# Side-chain replacements in a minibinder against a DUF5329 domain-containing protein

The target was a DUF5329 domain-containing protein from Betaproteobacteria.

Target sequence: MLLGSGLILGLMGLPAARAEPPKNVQTEIGFLLGDIERSGCEFYRNGTWHGAGEAQAHLRDKYEYLVSRNLVNTTEEFIERAATKSSFSSQPYKVRCTGGAIMTSNQWLHSELARFRKPQ

Starting binder sequence: DEEEELAEILGIAKSDVKDAFSLISKIFKKYGKSKFDKVMEKQLKKAGFKPNENPKIMAAVGLSIMKKNGLDEKKLEKVLKQ

Backbone model:
């Protein structure tokens, strides 16, 4: 039964249409990644404070992973899934900037996103 | 590669797997492999898992189980210092 067997394997082998996030979401995440890199802040992850460049690289990897799984439909969803807490340790990600108090990365990124979305 | 396979198994990004291995390496350097393996084996048996021959997979699974049971890095260090 070559015809039937080929169909099953063909379905599993078909290239899935990779859904890109909506264009406005891509723009917002691009802003956030760039904003992290320019921030001069330190980013806490799994017991270590990382510089802005390392934090940006880590979050970009998670972005690419989530996009490959069609799991980025809104910017808020991305922040929740990628930048809120470690998947491994469950510890919250945190941010500290020169002269500022430590806050969660979730709070910091939502604040930066709100600023980006403001007119002017 | 092995990190990508673990990422799929654990349902997390590859970079998160790298973070887990960094934590495990720190623990090995500080407390020795034997104590770490005993704690992981106990946690794995408690969760109903059989030891796997791949040390990286076993360590990552063990740490995941330990975090589900409320152990974090500092708590694990206390257990290992005995």
């Amino acid at each position: 039964m070559l015809l039937g067997s080929g169909l099953i394997l063909g379905l599993m082998g078909l290239p899935a249409a990779r859904a890109e996030p909506p264009k406005n979401v891509q723009t917002e995440i691009g802003f956030l990644l760039g904003d992290i890199e320019r921030s001069g802040c330190e980013f806490y992850r799994n017991g270590t404070w990382h510089g802005a460049g390392e934090a940006q690289a880590h979050l970009r990897d998670k972005y690419e992973y989530l996009v490959s799984r069609n799991l980025v439909n809104t910017t808020e969803e991305f922040i929740e899934r990628a930048a809120t807490k470690s998947s491994f340790s469950s510890q919250p990600y945190k941010v500290r900037c020169t002269g500022g108090a430590i806050m969660t990365s979730n709070q910091w990124l939502h604040s930066e996103l709100a600023r980006f979305r403001k007119p002017q | 590669d092995e990190e990508e396979e673990l990422a799929e198994i654990l349902g997390i990004a590859k970079s998160d797997v790298k973070d887990a291995f960094s934590l495990i390496s720190k623990i090995f350097k500080k407390y020795g492999k034997s104590k770490f393996d005993k704690v992981m084996e106990k946690q794995l048996k408690k969760a109903g898992f059989k030891p796997n021959e791949n040390p990286k997979i076993m360590a990552a699974v063990g740490l995941s189980i330990m975090k589900k049971n409320g152990l974090d890095e500092k708590k694990l260090e206390k257990v290992l210092k005995q």

Binding was never measured; all structures and outcomes described here were computed predictions.

## 1. Binder positions 13 and 20

The starting design, the first reference, could not be placed reliably on the target, so its contacts were unknown. After p.Ala13Leu in a loop and p.Ala20Lys in helix 2, the binder was predicted to hold the target more loosely than the reference. Its placement also remained uncertain, leaving no structural explanation.

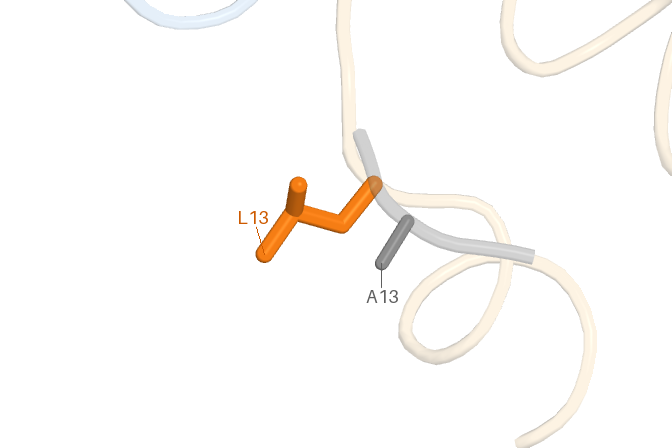
Binder replacement p.Ala13Leu, with no target residue near enough to draw; close-ups show old side chains in gray, new ones in orange and target residues in blue. Each close-up shows one of several predicted models, with close polar atoms joined by dashes; the description keeps to bonds found in a majority of the models.

## 2. Binder position 8

The replacement p.Glu8Phe exchanged a helix 1 acid, with no assignable contacts, for an aromatic ring. The mutant was predicted to be a worse binder than the reference. No dependable binding mode emerged.

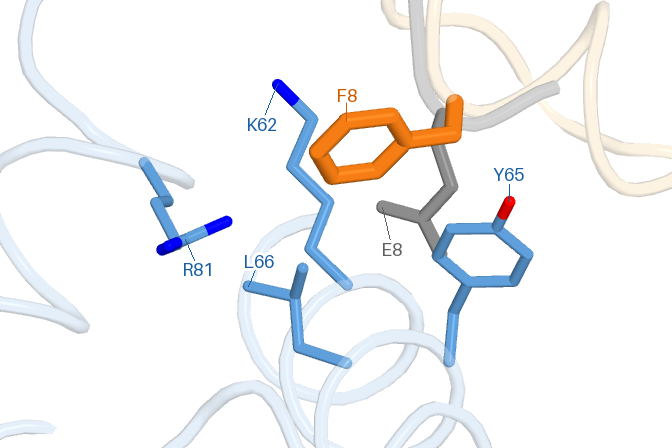
Binder p.Glu8Phe with target Lys62, Tyr65, Leu66 and Arg81.

## 3. Binder positions 63, 67 and 73

This mutant combined p.Leu63Phe and p.Lys67Glu in helix 4 with p.Glu73Asp in a loop, all at sites without known contacts. Predicted binding was impaired. The complex remained too uncertain to suggest why.

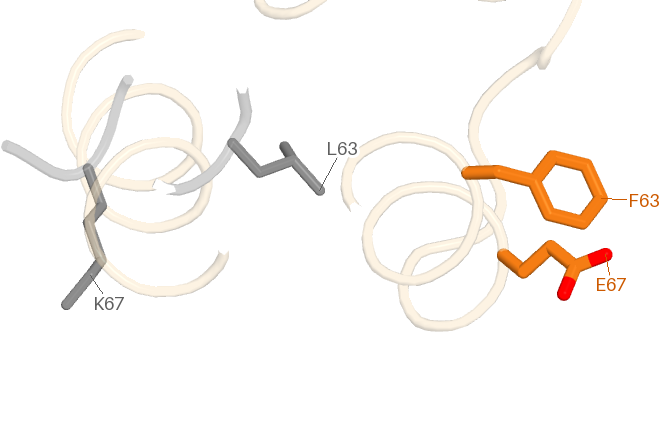
Binder p.Lys67Glu and p.Leu63Phe, with no target residue in range.

## 4. Binder position 73

The replacement p.Glu73Gly removed that loop side chain altogether. Modelled binding was stronger than for the reference, and the mutant succeeded it. The binder now adopted a credible pose, although Gly73 made no persistent target contact. Glycine may have allowed a loop conformation less accessible to glutamate or aspartate.

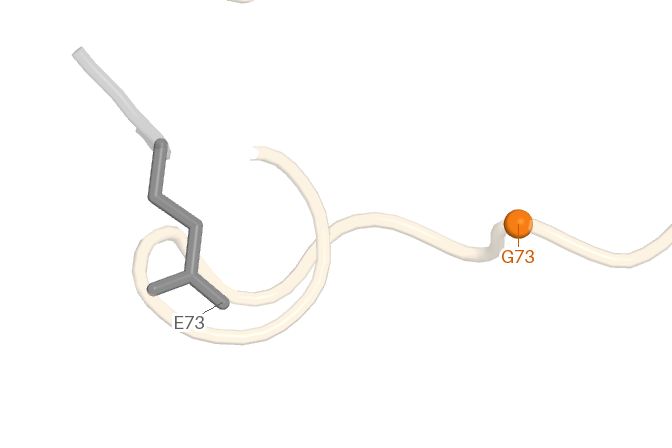
Binder p.Glu73Gly, with no target residue in range.

## 5. Binder positions 23 and 47

The replacements p.Leu23Ile and p.Ala47Gly altered a helix 2 residue resting against target Phe88 and a loop residue whose backbone hydrogen-bonded to target Gln91. The binder was predicted to grip more loosely than the reference. It could no longer be placed reliably, perhaps because glycine made this loop too flexible.

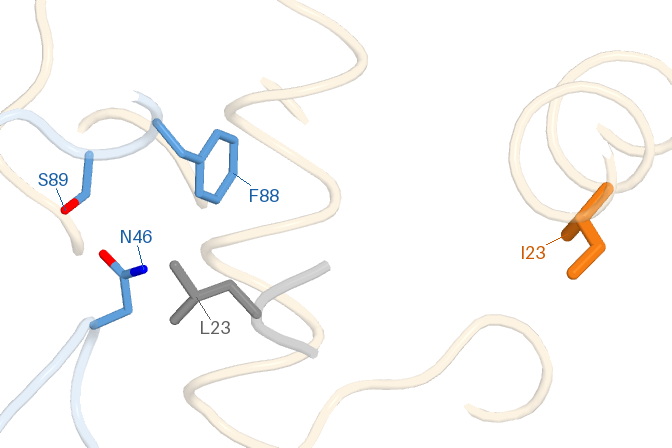
Binder p.Leu23Ile with target Asn46, Phe88 and Ser89.

## 6. Binder positions 23 and 47

Here p.Leu23Ile accompanied p.Ala47Asp, at the same sites facing target Phe88 and Gln91. The mutant was predicted to be a better binder and became the reference. Ile23 lay against target Asn46 and Phe88, while Asp47 had no lasting contact. Binder Asp19, Phe49 and Glu53 lost interactions with target Asn46, Ser89 and Ser90, respectively. Only position 47 distinguished this mutant from the preceding one, so aspartate was preferred to glycine there, possibly through loop conformation; the contribution of Ile23 was not isolated.

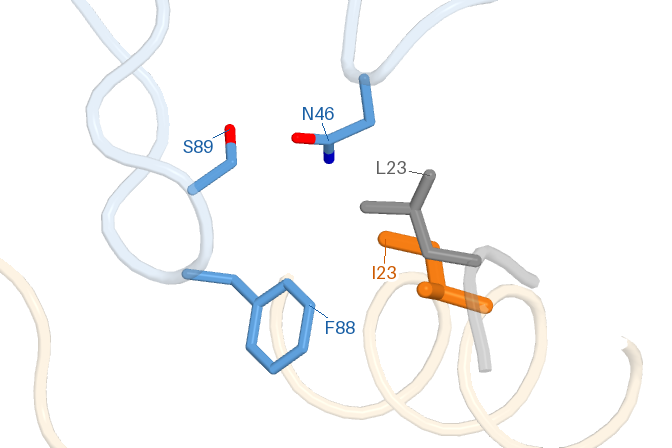
Binder p.Leu23Ile beside target Asn46, Phe88 and Ser89.

## 7. Binder position 12

The replacement p.Ile12Val shortened a loop residue whose backbone hydrogen-bonded to target Tyr65. Computed binding was impaired. Val12 only grazed Tyr65, and a new contact between binder Met58 and target Phe88 did not compensate. Isoleucine may have been better shaped to position the backbone.

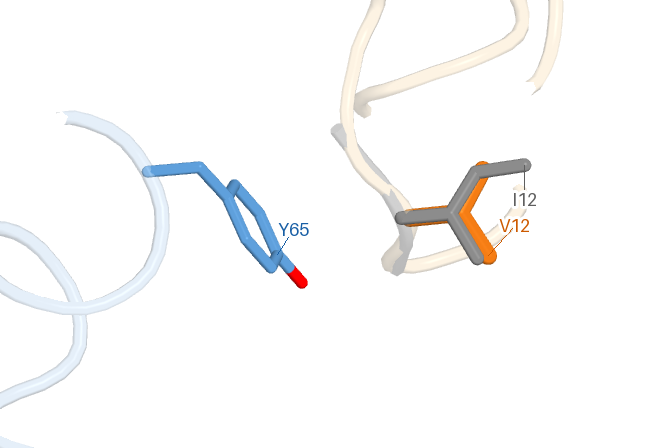
Binder p.Ile12Val with target Tyr65.

## 8. Binder position 53

The replacement p.Glu53Phe changed a loop residue that only skimmed target Ser87, Phe88, Ser89 and Ser90. Predicted binding was much stronger than for the reference, and the mutant was carried forward. Phe53 settled against target Phe88 and Ser89. Its ring probably buried nonpolar surface that a charged, strongly hydrated glutamate was ill suited to cover.

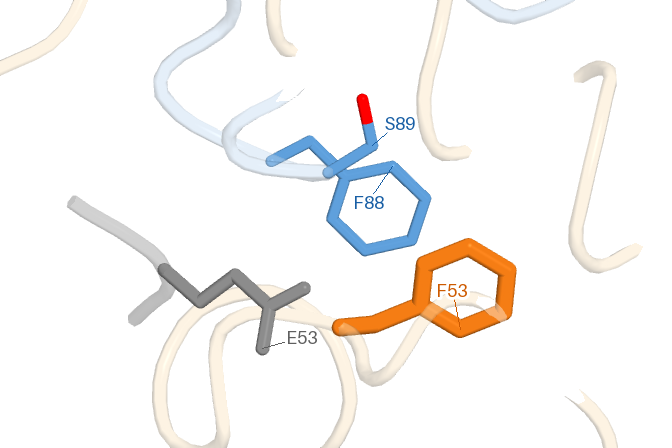
Binder p.Glu53Phe with target Phe88 and Ser89.

## 9. Binder positions 14, 16 and 57

This mutant carried p.Lys14Asp, p.Asp16Pro and p.Ile57Leu. In helix 2, Lys14 had brushed target Asp61, while Asp16 had hydrogen-bonded to target His58 and formed a salt bridge with target Lys62. Ile57, in helix 4, had contacted target Ser87 and Phe88. The binder was predicted to hold far more loosely than the reference, and no reliable pose remained. Loss of the salt bridge, repulsion from target Asp61 and altered packing were all plausible but inseparable causes.

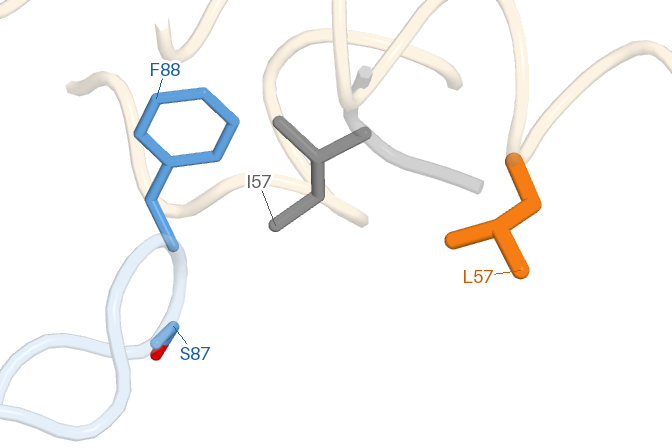
Binder p.Ile57Leu with target Ser87 and Phe88.

## 10. Binder positions 11 and 81

The replacements p.Gly11Lys and p.Lys81Glu affected a loop glycine, backbone-bonded to target Tyr65, and a helix 5 lysine without regular target contact. The mutant was predicted to be a far worse binder than the reference. Its placement became uncertain, and neither replacement could be singled out from this result.

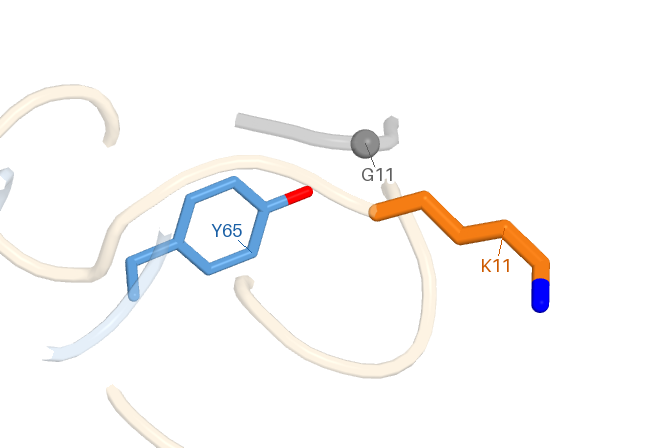
Binder p.Gly11Lys with target Tyr65.

## 11. Binder positions 12, 20 and 57

This mutant combined p.Ile12Leu, p.Ala20Ile and p.Ile57Met. Ile12 had bonded through its backbone to target Tyr65; Ala20 and Ile57 had lain against target Phe88, with Ile57 also reaching Ser87. Predicted binding was severely impaired. The binder shifted, leaving Leu12 in marginal contact with target Ser87 and Ile20 and Met57 disengaged. Binder Ile24 and Asn54 also left target Phe88, suggesting that the pocket around this ring required particular shapes as well as hydrophobicity.

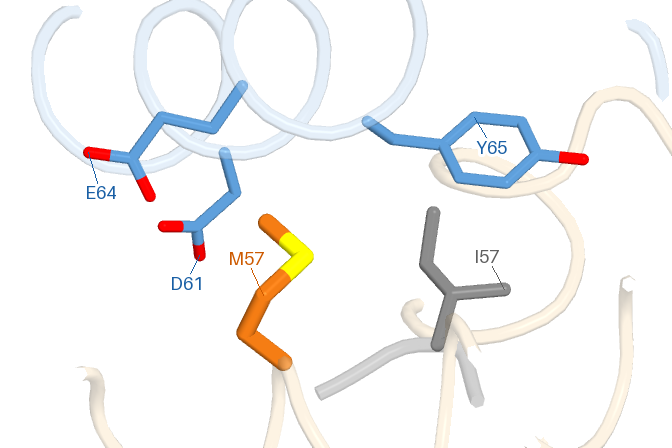
Binder p.Ile57Met with target Asp61, Glu64 and Tyr65.

## 12. Binder position 11

The replacement p.Gly11Lys was made alone, at the glycine bonded to target Tyr65. Modelled binding was much weaker than for the reference. The backbone bond survived, but the binder moved: its Asp16 lost target His58, and its Ile24 and Phe53 lost target Phe88. Binder Asp19, Lys26 and Lys67 gained contacts with target Arg45, Asn46 and Phe88, respectively. In this background, lysine apparently could not be accommodated without disturbing the aromatic packing.

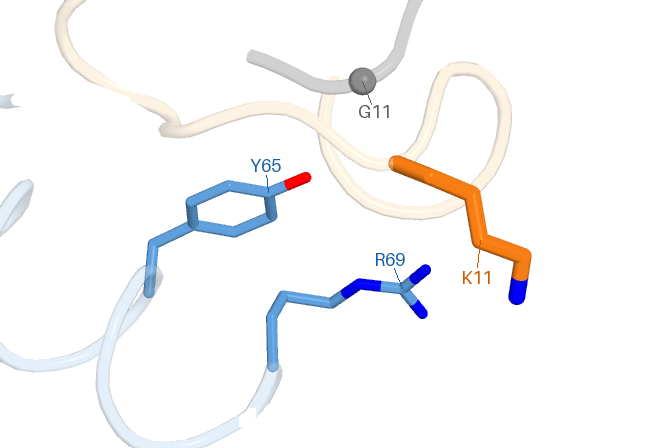
Binder p.Gly11Lys with target Tyr65 and Arg69.

## 13. Binder positions 9, 11 and 16

Here p.Gly11Lys was joined by p.Ile9Lys and p.Asp16Glu. Ile9, in helix 1, had lacked stable target contacts; Gly11 had bonded to target Tyr65, and Asp16 to target His58 and Lys62. The binder was predicted to hold more tightly and became the reference.

Lys9 stayed out of the interface, and Lys11 retained the backbone bond despite nearing the like-charged target Arg69. Glu16 kept the salt bridge to target Lys62 and exchanged the His58 bond for hydrogen bonds to the side chain and backbone of target Ser87. Binder Asp19 gained contact with target Arg45. The longer reach of glutamate may have offset the cost of Lys11, although a role for Lys9 could not be excluded.

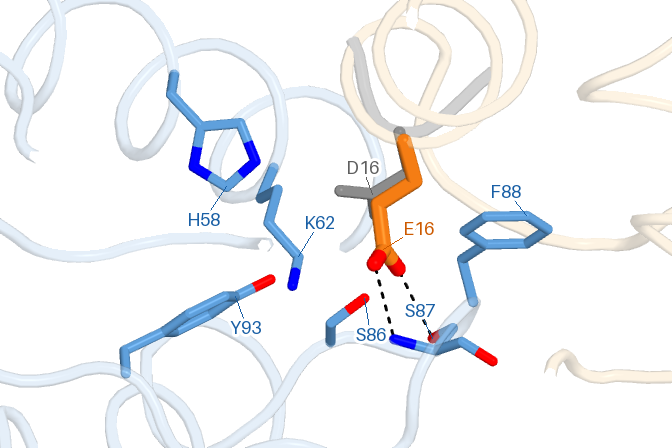
Binder p.Asp16Glu with target residues including His58, Lys62, Ser87 and Phe88.

## 14. Binder positions 3 and 49

The replacements p.Glu3Asp in helix 1 and p.Phe49Lys in a loop changed residues that did not consistently touch the target. The mutant was predicted to be a far worse binder than the reference. Neither new residue engaged the target, yet the pose changed. Binder Glu16 left target Ser87, and target Phe88 lost binder Ile24 while meeting binder Ile12, Glu16 and Gly73. Phe49 may have supported the binder's own fold.

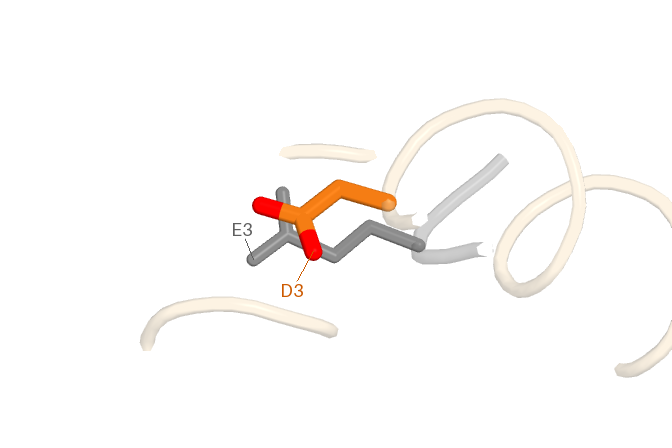
Binder p.Glu3Asp, with no target residue in range.

## 15. Binder positions 29, 49 and 75

This mutant paired p.Phe49Lys with p.Lys29Asp in helix 2 and p.Lys75Glu in helix 5, all at sites lacking persistent target contact. Computed binding was greatly impaired, and no trustworthy pose remained. This again fitted a structural role for Phe49, though the charge reversals might also have contributed.

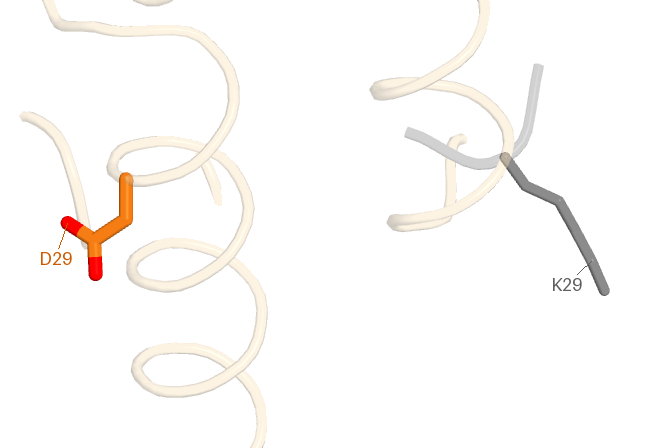
Binder p.Lys29Asp, with no target residue in range.

## 16. Binder positions 21 and 40

The replacements p.Phe21Met in helix 2 and p.Met40Phe in helix 3 swapped hydrophobic residues outside the interface. Predicted binding was weaker than for the reference. Both positions remained disengaged, but binder Asp19 lost its packing against target Arg45, possibly through internal repacking.

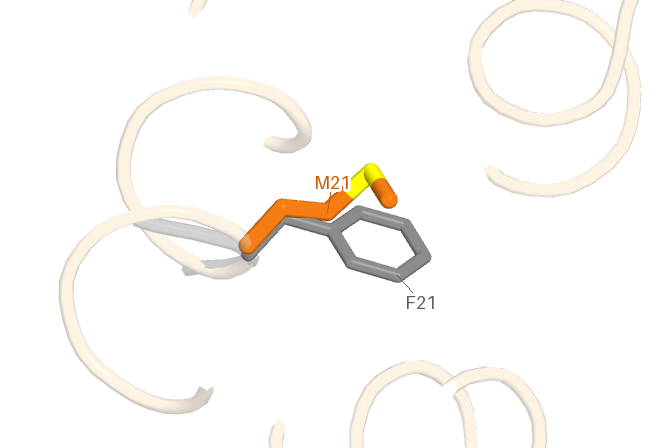
Binder p.Phe21Met, with no target residue in range.

## 17. Binder position 51

The replacement p.Pro51Thr removed a loop proline nestled against target Ser89 and Gln91. The binder was predicted to hold more loosely than the reference. Thr51 kept neither contact, although binder Met58 reached target Phe88. Proline probably supplied both a packing surface and loop rigidity.

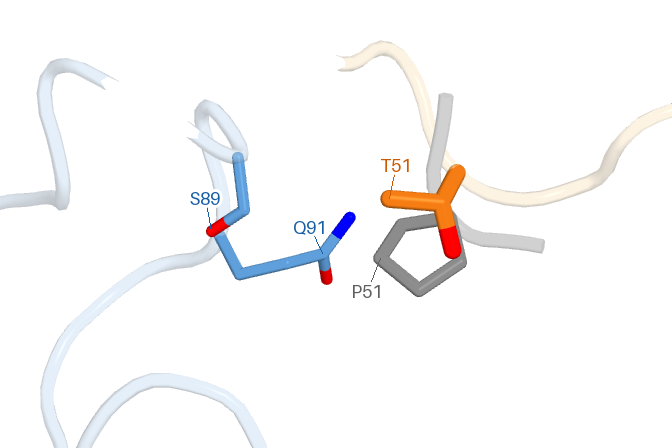
Binder p.Pro51Thr with target Ser89 and Gln91.

## Final design and target preferences

Mutant 13 was the best overall, with a confidently modelled interface and far better predicted binding than the start. It carried p.Ile9Lys, p.Gly11Lys, p.Asp16Glu, p.Leu23Ile, p.Ala47Asp, p.Glu53Phe and p.Glu73Gly.

Final binder sequence: DEEEELAEKLKIAKSEVKDAFSIISKIFKKYGKSKFDKVMEKQLKKDGFKPNFNPKIMAAVGLSIMKKNGLDGKKLEKVLKQ

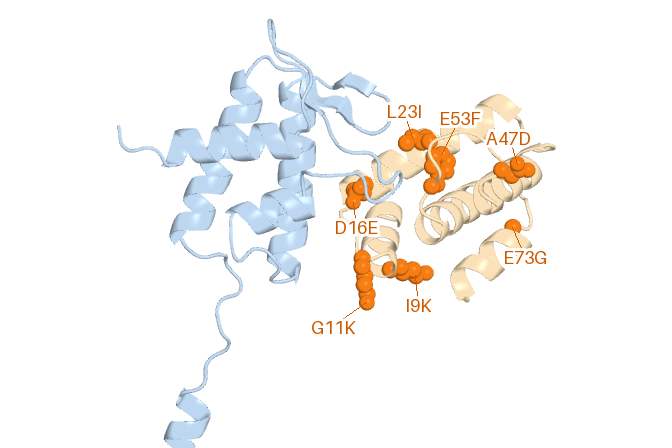
The final complex, with the target in pale blue, the binder in pale orange and side chains differing from the start as orange spheres.

The predictions favored a close-fitting, largely nonpolar pocket around target Phe88, formed by binder Ala20, Ile23, Ile24, Phe53, Asn54 and Ile57. The aromatic ring at 53 gave the clearest gain from a single replacement. Asn54 added a backbone hydrogen bond to Phe88, and binder Pro51 covered target Ser89 and Gln91.

Beside this pocket, the models favored acidic binder side chains: Glu16 for target Lys62 and Ser87, and Asp19 for target Arg45 and Asn46. Binder residues 11 and 12 offered backbone bonds to target Tyr65, with isoleucine preferred at 12. Binder Ala13 fitted against target Lys62 and Tyr65, while the Lys14 backbone and polar Ser15 bonded to target Asp61. Away from the interface, glycine was favored at binder position 73 and aspartate over glycine at 47.

The predictions disfavored valine at binder position 12, threonine at 51, and lysine at 11 without its accompanying replacements. Combinations that altered Ala20 or Ile57, put proline at 16, or replaced Phe49 with lysine also fared poorly, although their individual effects were unresolved.